# A nanobody against a bacterial SnoaL-like enzyme

Our target is a bacterial protein, a putative SnoaL-like aldol condensation-catalyzing enzyme.

Here is its sequence: MSTVSTGSTASDARLEANKRTVLAFYQAAINEKDHHAAAKLLGDTYIQHNPRIADGLEGFREFVETLRVDFPDLRCEVRRIFAEGDHVIAHVHGVRVPGGPVTAIVDIFRLEGGRIAEHWDVMQQVPDEARNRNGMF

And here is our starting nanobody: EVQLVESGGGLVQAGGSLRLFCAASGFIAGDYQIAWLRQAPGKRREWVALILPSGKTYYADSVKDRFTISRDNAKNTVSLQMNSLKPEDTAIYFCARLDDYWFDLWGQGTQVTVSS

Folding the sequences together gives this model.
């Protein structure tokens, strides 16, 4: 019986490389807001599913410029990151303004040839009140 | 018809006080996060204070304990009380509304000038 866990060294290496690419993307696009550097991590096409962000590479450039203008001190920290197949999922702690409210983000990326080709997300600001004491991270 | 209009700016001596007002029309200010931001000459726009629908407030470190953001639901206004003003507080002050992602409505700004 073949193992579908596929702990093969080549498959594991690709998954780890995809995670590293996504981590570099957060640093370049979000924390440094350098769309030139971040675009090197994107494929020839980039499919955007966030309805607030325009599609494609031009939409990506506009998004990063909007962050630079509106949230220049936005910082994100990846709390958990998973890779399976061609997809990477990240659980992200975001603060748009220093000392301000925290946003919990889940991003999903599809990579193709080691480059980011597609993006989805959901976001929720951490509420003031909670029914438990565990936090959202 | 949906808009924010700032008022209350002016010239004040260092150590003095000013109160800025942000009047909301076309929506209920208490349903949104409303921020004050400022932009000094030659500098990036920076956030100053934020008030949530719940009434919880947040402040930039540079203005903490000197500035107070508050909301008057009856007048549909958000205000910024600025005490112990310093020359480095000189800037155009904007109020802005946040949606889930970023600022989607801006006022035109009001000038605050703090002389030494």
């Amino acid at each position: 019986m073949s193992t579908v866990s596929t702990g093969s060294t080549a498959s594991d290496a690709r998954l780890e490389a995809n995670k590293r690419t996504v981590l570099a993307f957060y640093q370049a696009a979000i924390n440094e807001k350098d769309h030139h550097a971040a675009a090197k991590l994107l494929g020839d096409t980039y499919i955007q599913h966030n309805p607030r962000i325009a599609d494609g590479l031009e939409g990506f450039r506009e998004f990063v410029e909007t962050l630079r203008v509106d949230f220049p001190d936005l910082r994100c920290e990846v709390r958990r990151i998973f890779a399976e197949g061609d997809h990477v999922i990240a659980h992200v702690h975001g603060v748009r303004v220093p000392g301000g409210p925290v946003t919990a983000i889940v991003d999903i990326f599809r990579l193709e040839g080691g480059r980011i080709a597609e993006h989805w997300d959901v976001m929720q600001q951490v509420p003031d009140e909670a029914r438990n004491r565990n936090g959202m991270f | 018809e949906v808009q924010l209009v700032e008022s209350g700016g002016g010239l004040v001596q260092a150590g003095g006080s000013l109160r800025l007002f942000c009047a909301a029309s076309g929506f209920i200010a208490g349903d949104y996060q409303i921020a004050w931001l400022r932009q000094a000459p030659g500098k990036r726009r920076e956030w100053v204070a934020l008030i949530l629908p719940s009434g919880k407030t947040y402040y930039a470190d540079s203005v903490k304990d000197r500035f107070t953001i508050s909301r008057d639901n009856a007048k549909n206004t958000v205000s910024l009380q600025m005490n112990s003003l310093k020359p480095e507080d000189t800037a155009i002050y904007f109020c802005a509304r946040l949606d889930d992602y970023w600022f989607d409505l801006w006022g035109q700004g009001t000038q605050v000038t703090v002389s030494s």

The site is mostly loops. On the target, Arg52, Phe63, Asp70, Phe71 and Arg96 meet the nanobody's CDR3 loop, while Gly100, Pro101 and Asp128 meet CDR2. Numbering runs sequentially along each chain, without an antibody scheme.

Every complex we discuss is modeled, and every binding outcome is a prediction drawn from those models. We compare each candidate with the parent sequence, meaning the best design so far. Mutations are always in the binder.

## CDR2 and CDR3 across the site

We begin with leucine 52 to phenylalanine and leucine 98 to serine. This candidate scores below the starting design. Both leucines only graze the target, whereas Phe52 rests against target Pro101 and Gln125, and Ser98 hydrogen-bonds to target Arg96. These added contacts do not explain the decline.

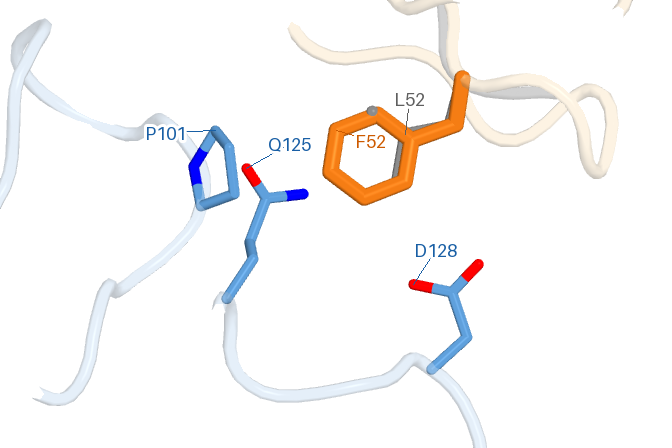
Leucine 52 to phenylalanine near target Pro101, Gln125 and Asp128, with the old side chain gray, the new one orange and target residues blue. Throughout, dashed lines are the polar contacts of just the one model drawn; the text goes by what most predictions agree on, which may be fewer bonds.

Next come lysine 56 to arginine and phenylalanine 103 to tyrosine. Predicted binding is stronger, and both mutations enter the parent sequence. Arg56 keeps lysine's contact with target Asp128 and adds a salt bridge, plausibly because its guanidinium pairs well with a carboxylate. Tyr103 lies against target Asp70 and Phe71, as phenylalanine does. Either mutation could be responsible.

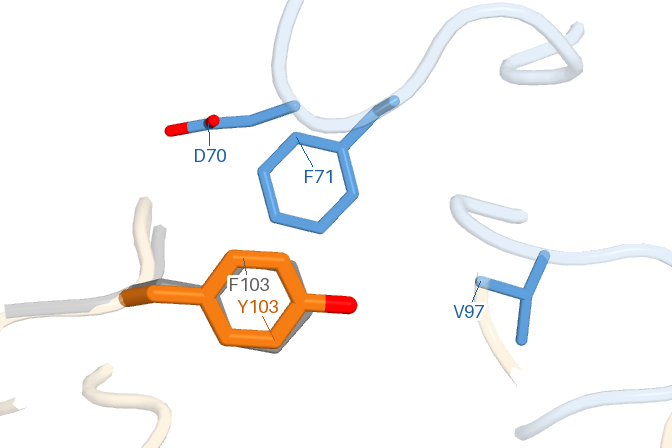
Phenylalanine 103 to tyrosine, with target Asp70, Phe71 and Val97.

Leucine 50 to alanine with arginine 56 to isoleucine scores below the parent sequence. Alanine no longer reaches target Pro101, and isoleucine touches target Asp128 without a salt bridge. New packing by binder Trp47 and Leu52 apparently does not compensate.

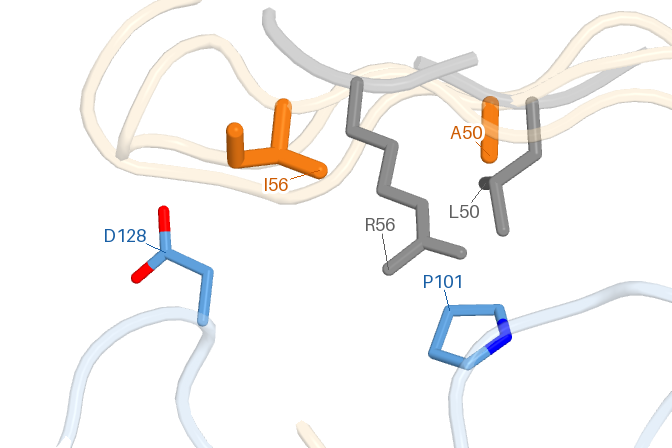
Arginine 56 to isoleucine and leucine 50 to alanine, with target Pro101 and Asp128.

With tyrosine 58 to methionine and aspartate 100 to glutamate, predicted binding is weaker. Methionine still covers target Gly100 and Pro101, and glutamate preserves the backbone hydrogen bond to target Arg96. Binder Tyr101 loses touch with target Asn50, but framework contacts appear, so the cause is unclear.

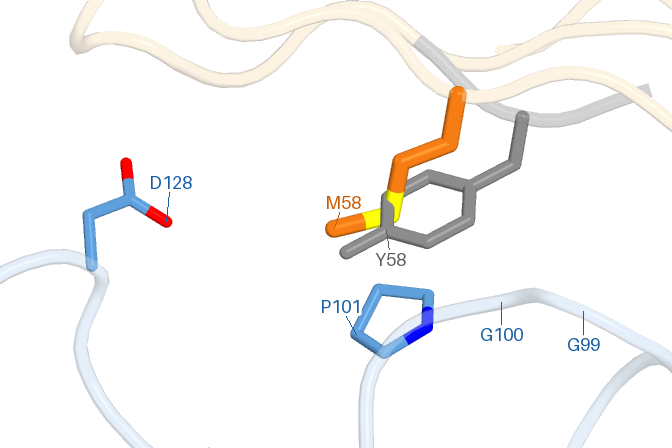
Tyrosine 58 to methionine, beside target Gly99, Gly100 and Pro101.

Now take leucine 50 to valine and serine 54 to glycine. The candidate scores about level, so the parent sequence stays. Valine maintains the contact with target Pro101, while glycine gives up serine's hydrogen bond to target Asp128. Binder Leu52 settles onto that proline, perhaps offsetting the loss.

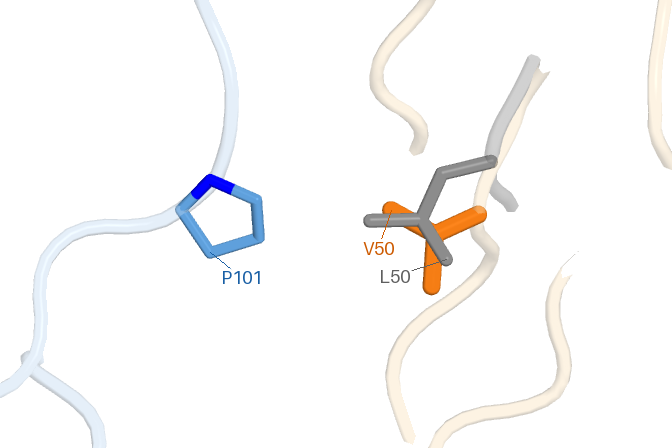
Leucine 50 to valine, beside target Pro101.

Pairing serine 54 to alanine with tyrosine 103 to phenylalanine weakens predicted binding. Each mutation removes a hydroxyl. Ala54 cannot make serine's hydrogen bond to target Asp128, while Phe103 stays against target Asp70 and Phe71. The lost bond is the visible change, though either hydroxyl may matter.

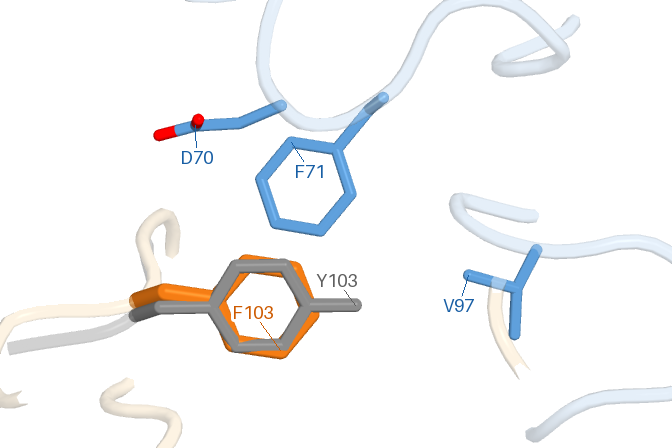
Tyrosine 103 to phenylalanine, with target Asp70, Phe71 and Val97.

## The aromatic contacts

What about tyrosine 58 to phenylalanine with tyrosine 103 to phenylalanine? This scores below the parent sequence. The rings keep their target partners, Gly100 and Pro101 for the first, Asp70 and Phe71 for the second. At least one hydroxyl seems useful, although the contacts do not show why.

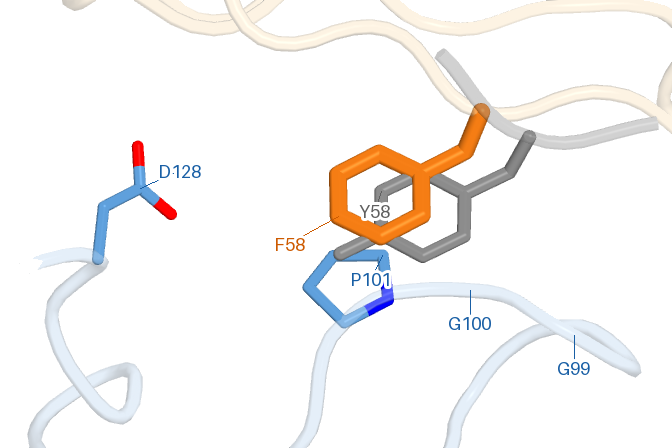
Tyrosine 58 to phenylalanine, near target Gly100 and Pro101.

The next candidate carries tyrosine 58 to leucine and tyrosine 101 to leucine. Predicted binding is much weaker. Leu58 slides from target Pro101 toward Gly99. Leu101 leaves target Asn50 and Arg52, and touches target Arg96 without the former backbone hydrogen bond. Binder Leu50 and Arg56 also lose packing, suggesting a wider disturbance.

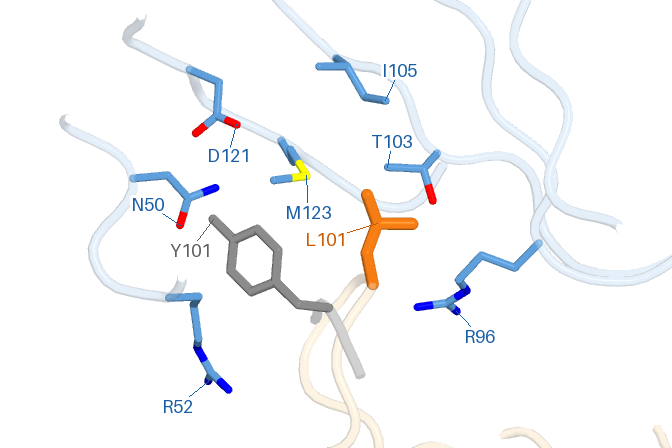
Tyrosine 101 to leucine, among target Asn50, Arg52, Arg96, Thr103 and Met123.

Tyrosine 58 to asparagine with tyrosine 101 to arginine scores far below the parent sequence. The binder cannot be placed reliably, so we have no new contacts to read. Losing both rings may be costly, as may bringing positive charge toward target Arg52 and Arg96.

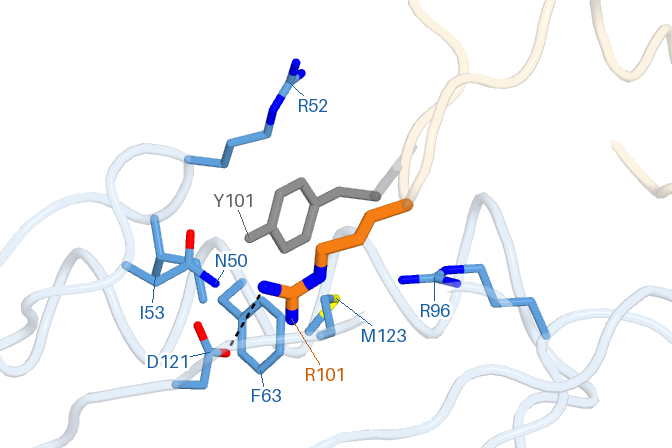
Tyrosine 101 to arginine, with target Arg52, Arg96 and Met123.

On its own, tyrosine 103 to leucine gives weaker predicted binding. Leucine still meets target Asp70 and Phe71, but binder Tyr101 comes away from target Asn50 and Arg52. Tyrosine at 103 may therefore help position the surrounding loop.

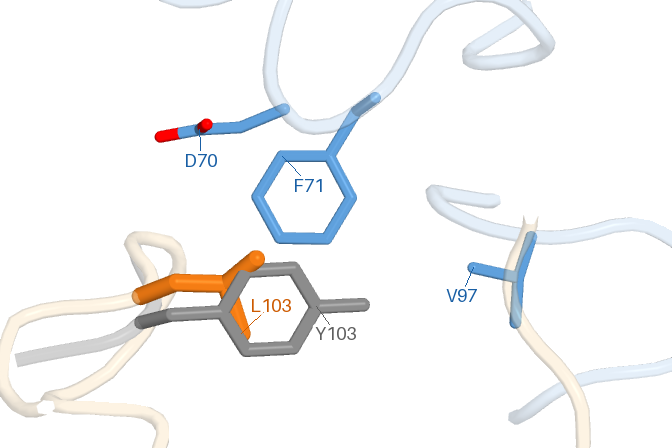
Tyrosine 103 to leucine, beside target Asp70, Phe71 and Val97.

## Around target Pro101 and Asp128

We turn to leucine 52 to aspartate and aspartate 99 to glycine, which together score below the parent sequence. Asp52 puts a negative charge near target Asp128, and Gly99 loses the salt bridge to target Arg52, although binder Asp100 takes up that pairing. Repulsion is a plausible contributor.

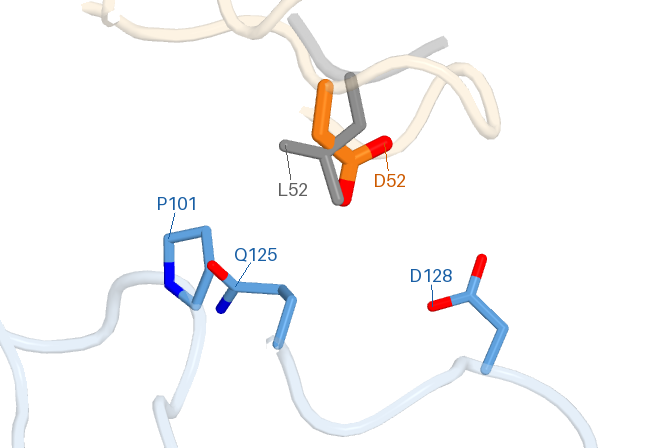
Leucine 52 to aspartate, with target Pro101, Gln125 and Asp128.

With glutamine 33 to phenylalanine and tyrosine 58 to valine, predicted binding is essentially unchanged, and neither is kept. Phe33 trades a hydrogen bond to target Gln125 for packing against that residue and target Pro101. Val58 shifts from the proline toward target Gly99. One mutation may be compensating for the other.

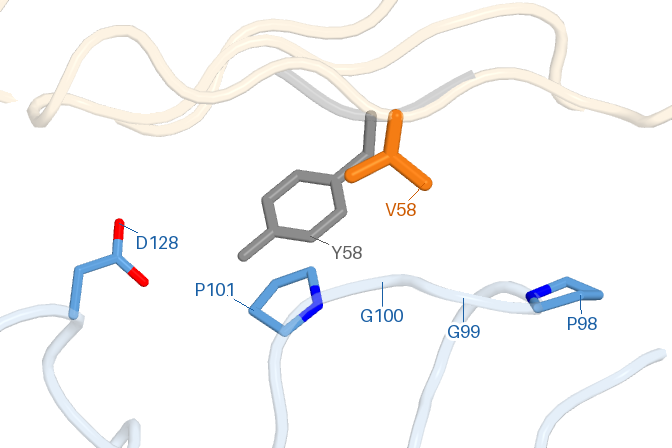
Tyrosine 58 to valine, along target Pro98 through Pro101.

Tyrosine 58 to aspartate, alone, scores far below the parent sequence. The model offers no trustworthy arrangement of the complex. A short, charged side chain is presumably a poor substitute for a ring lying across target Gly100 and Pro101, particularly with target Asp128 nearby.

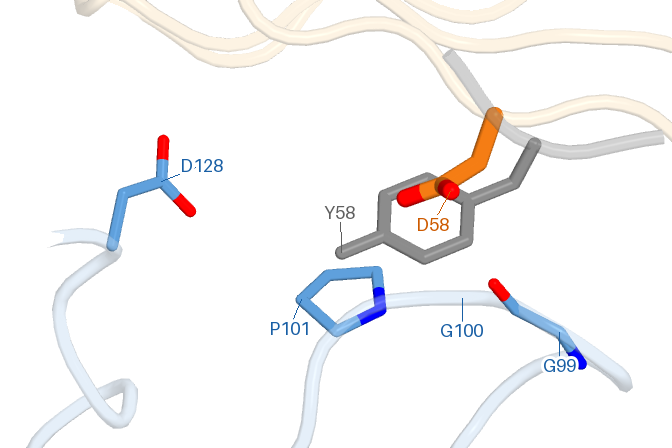
Tyrosine 58 to aspartate, with target Gly100, Pro101 and Asp128.

Combine leucine 52 to valine with tyrosine 58 to leucine, and predicted binding is weaker. Position 52 still only brushes the target, while Leu58 leaves target Gly100 and Pro101 for Gly99. Binder Arg56 loses its packing on target Asp128, and CDR3 contacts rearrange. Tyrosine may help hold this face in register.

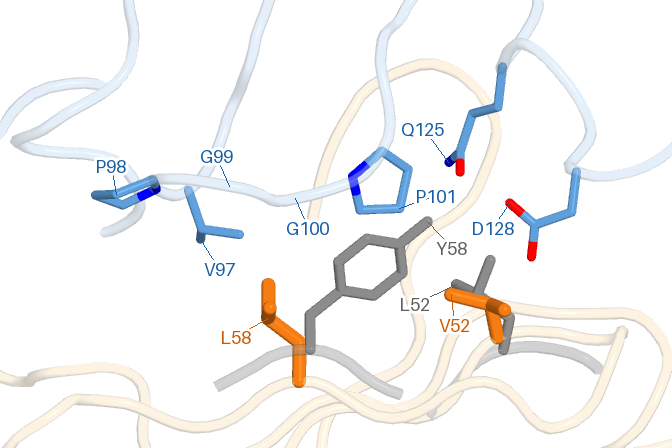
Tyrosine 58 to leucine and leucine 52 to valine, near target Gly99, Pro101 and Asp128.

Now consider leucine 52 to arginine. It scores above the parent sequence and is carried forward. Where leucine makes only glancing contact, arginine hydrogen-bonds to target Gln125 and the backbone of target Val126, and forms a salt bridge with target Asp128. Some CDR3 contacts disappear, yet this single mutation earns the gain. Its long, positive side chain appears well matched to these oxygen acceptors.

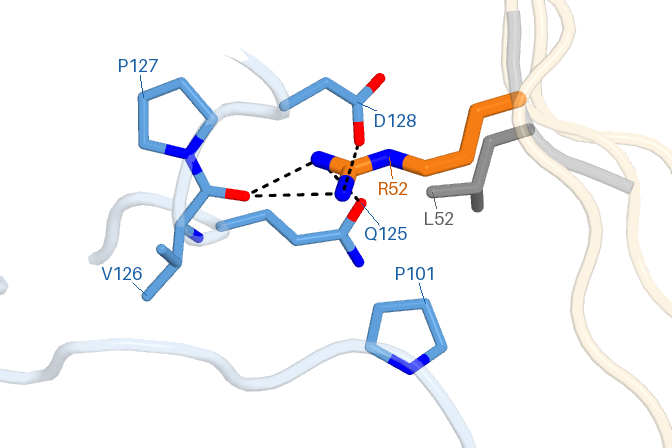
Leucine 52 to arginine, with target Gln125, Val126 and Asp128.

## CDR3 and CDR1

Leucine 98 to phenylalanine comes with tyrosine 101 to glycine. Predicted binding is stronger, and both join the parent sequence. Leu98 has no stable partner, but Phe98 lies against target Phe71 and Arg96, whose flat groups suit an aromatic ring. Gly101 sheds tyrosine's packing and its hydrogen bond to target Met123, yet retains the backbone bond to target Arg96. Binder Trp102 also reaches target Ile53. Glycine may let the loop accommodate the new ring, but we cannot separate the two effects.

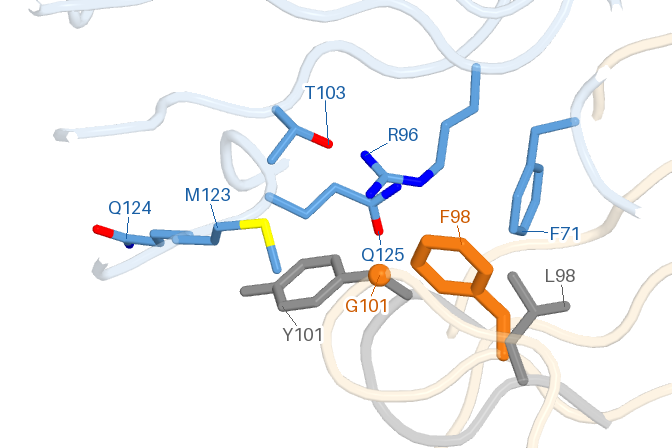
Tyrosine 101 to glycine and leucine 98 to phenylalanine, with target Phe71, Arg96 and Met123.

Alanine 29 to leucine scores about the same as the parent sequence and is not adopted. Neither side chain at this CDR1 position contacts the target consistently, which fits the outcome.

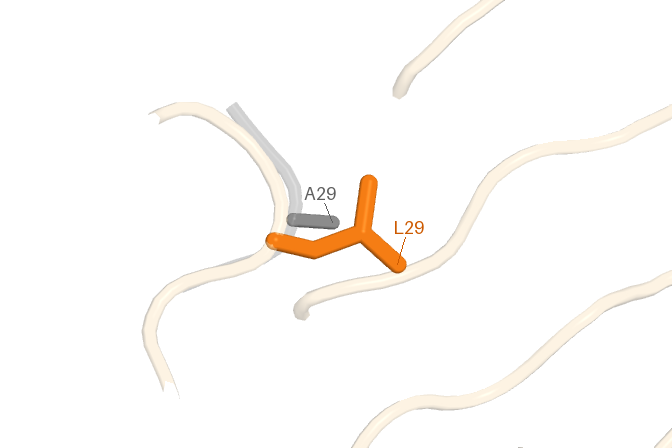
Alanine 29 to leucine, with no target residue near enough to draw.

## The interface as a whole

The best design combines Arg52, Arg56, Phe98, Gly101 and Tyr103. It scores far above the starting nanobody, and its interface is predicted with confidence.

Its sequence is: EVQLVESGGGLVQAGGSLRLFCAASGFIAGDYQIAWLRQAPGKRREWVALIRPSGRTYYADSVKDRFTISRDNAKNTVSLQMNSLKPEDTAIYFCARFDDGWYDLWGQGTQVTVSS

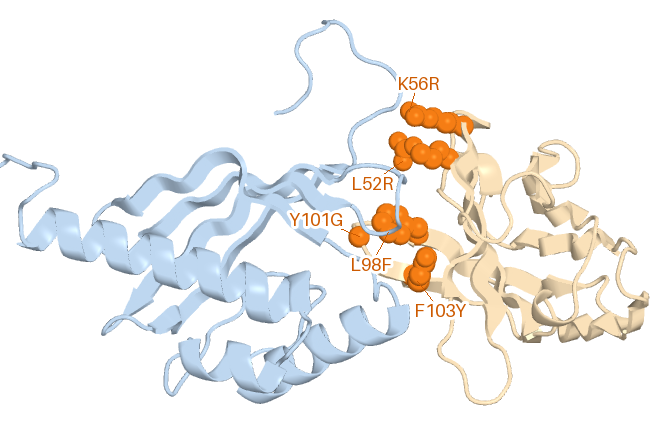
The final complex, with the target pale blue, the binder pale orange and side chains that differ from the start as orange spheres.

So what does this target want? In CDR2, the predictions favor arginines at binder positions 52 and 56, joining Ser54 around target Asp128. They also favor tyrosine at 58 and a hydrophobic side chain at framework position 50, both against target Pro101. Binder Gln33 supplies a hydrogen bond to target Gln125.

In CDR3, they favor aromatics: Phe98, tested only together with Gly101, against target Phe71 and Arg96; Trp102 against target Ile53 and Phe63; and Tyr103 against target Asp70 and Phe71. Acidic side chains at binder positions 99 and 104 pair with target Arg52.

The predictions argue against aspartate at binder position 58 and leucine at 103. More tentatively, because the evidence comes from paired mutations, they discourage negative charge at 52, leucine or arginine at 101, and giving up the salt bridge at 56.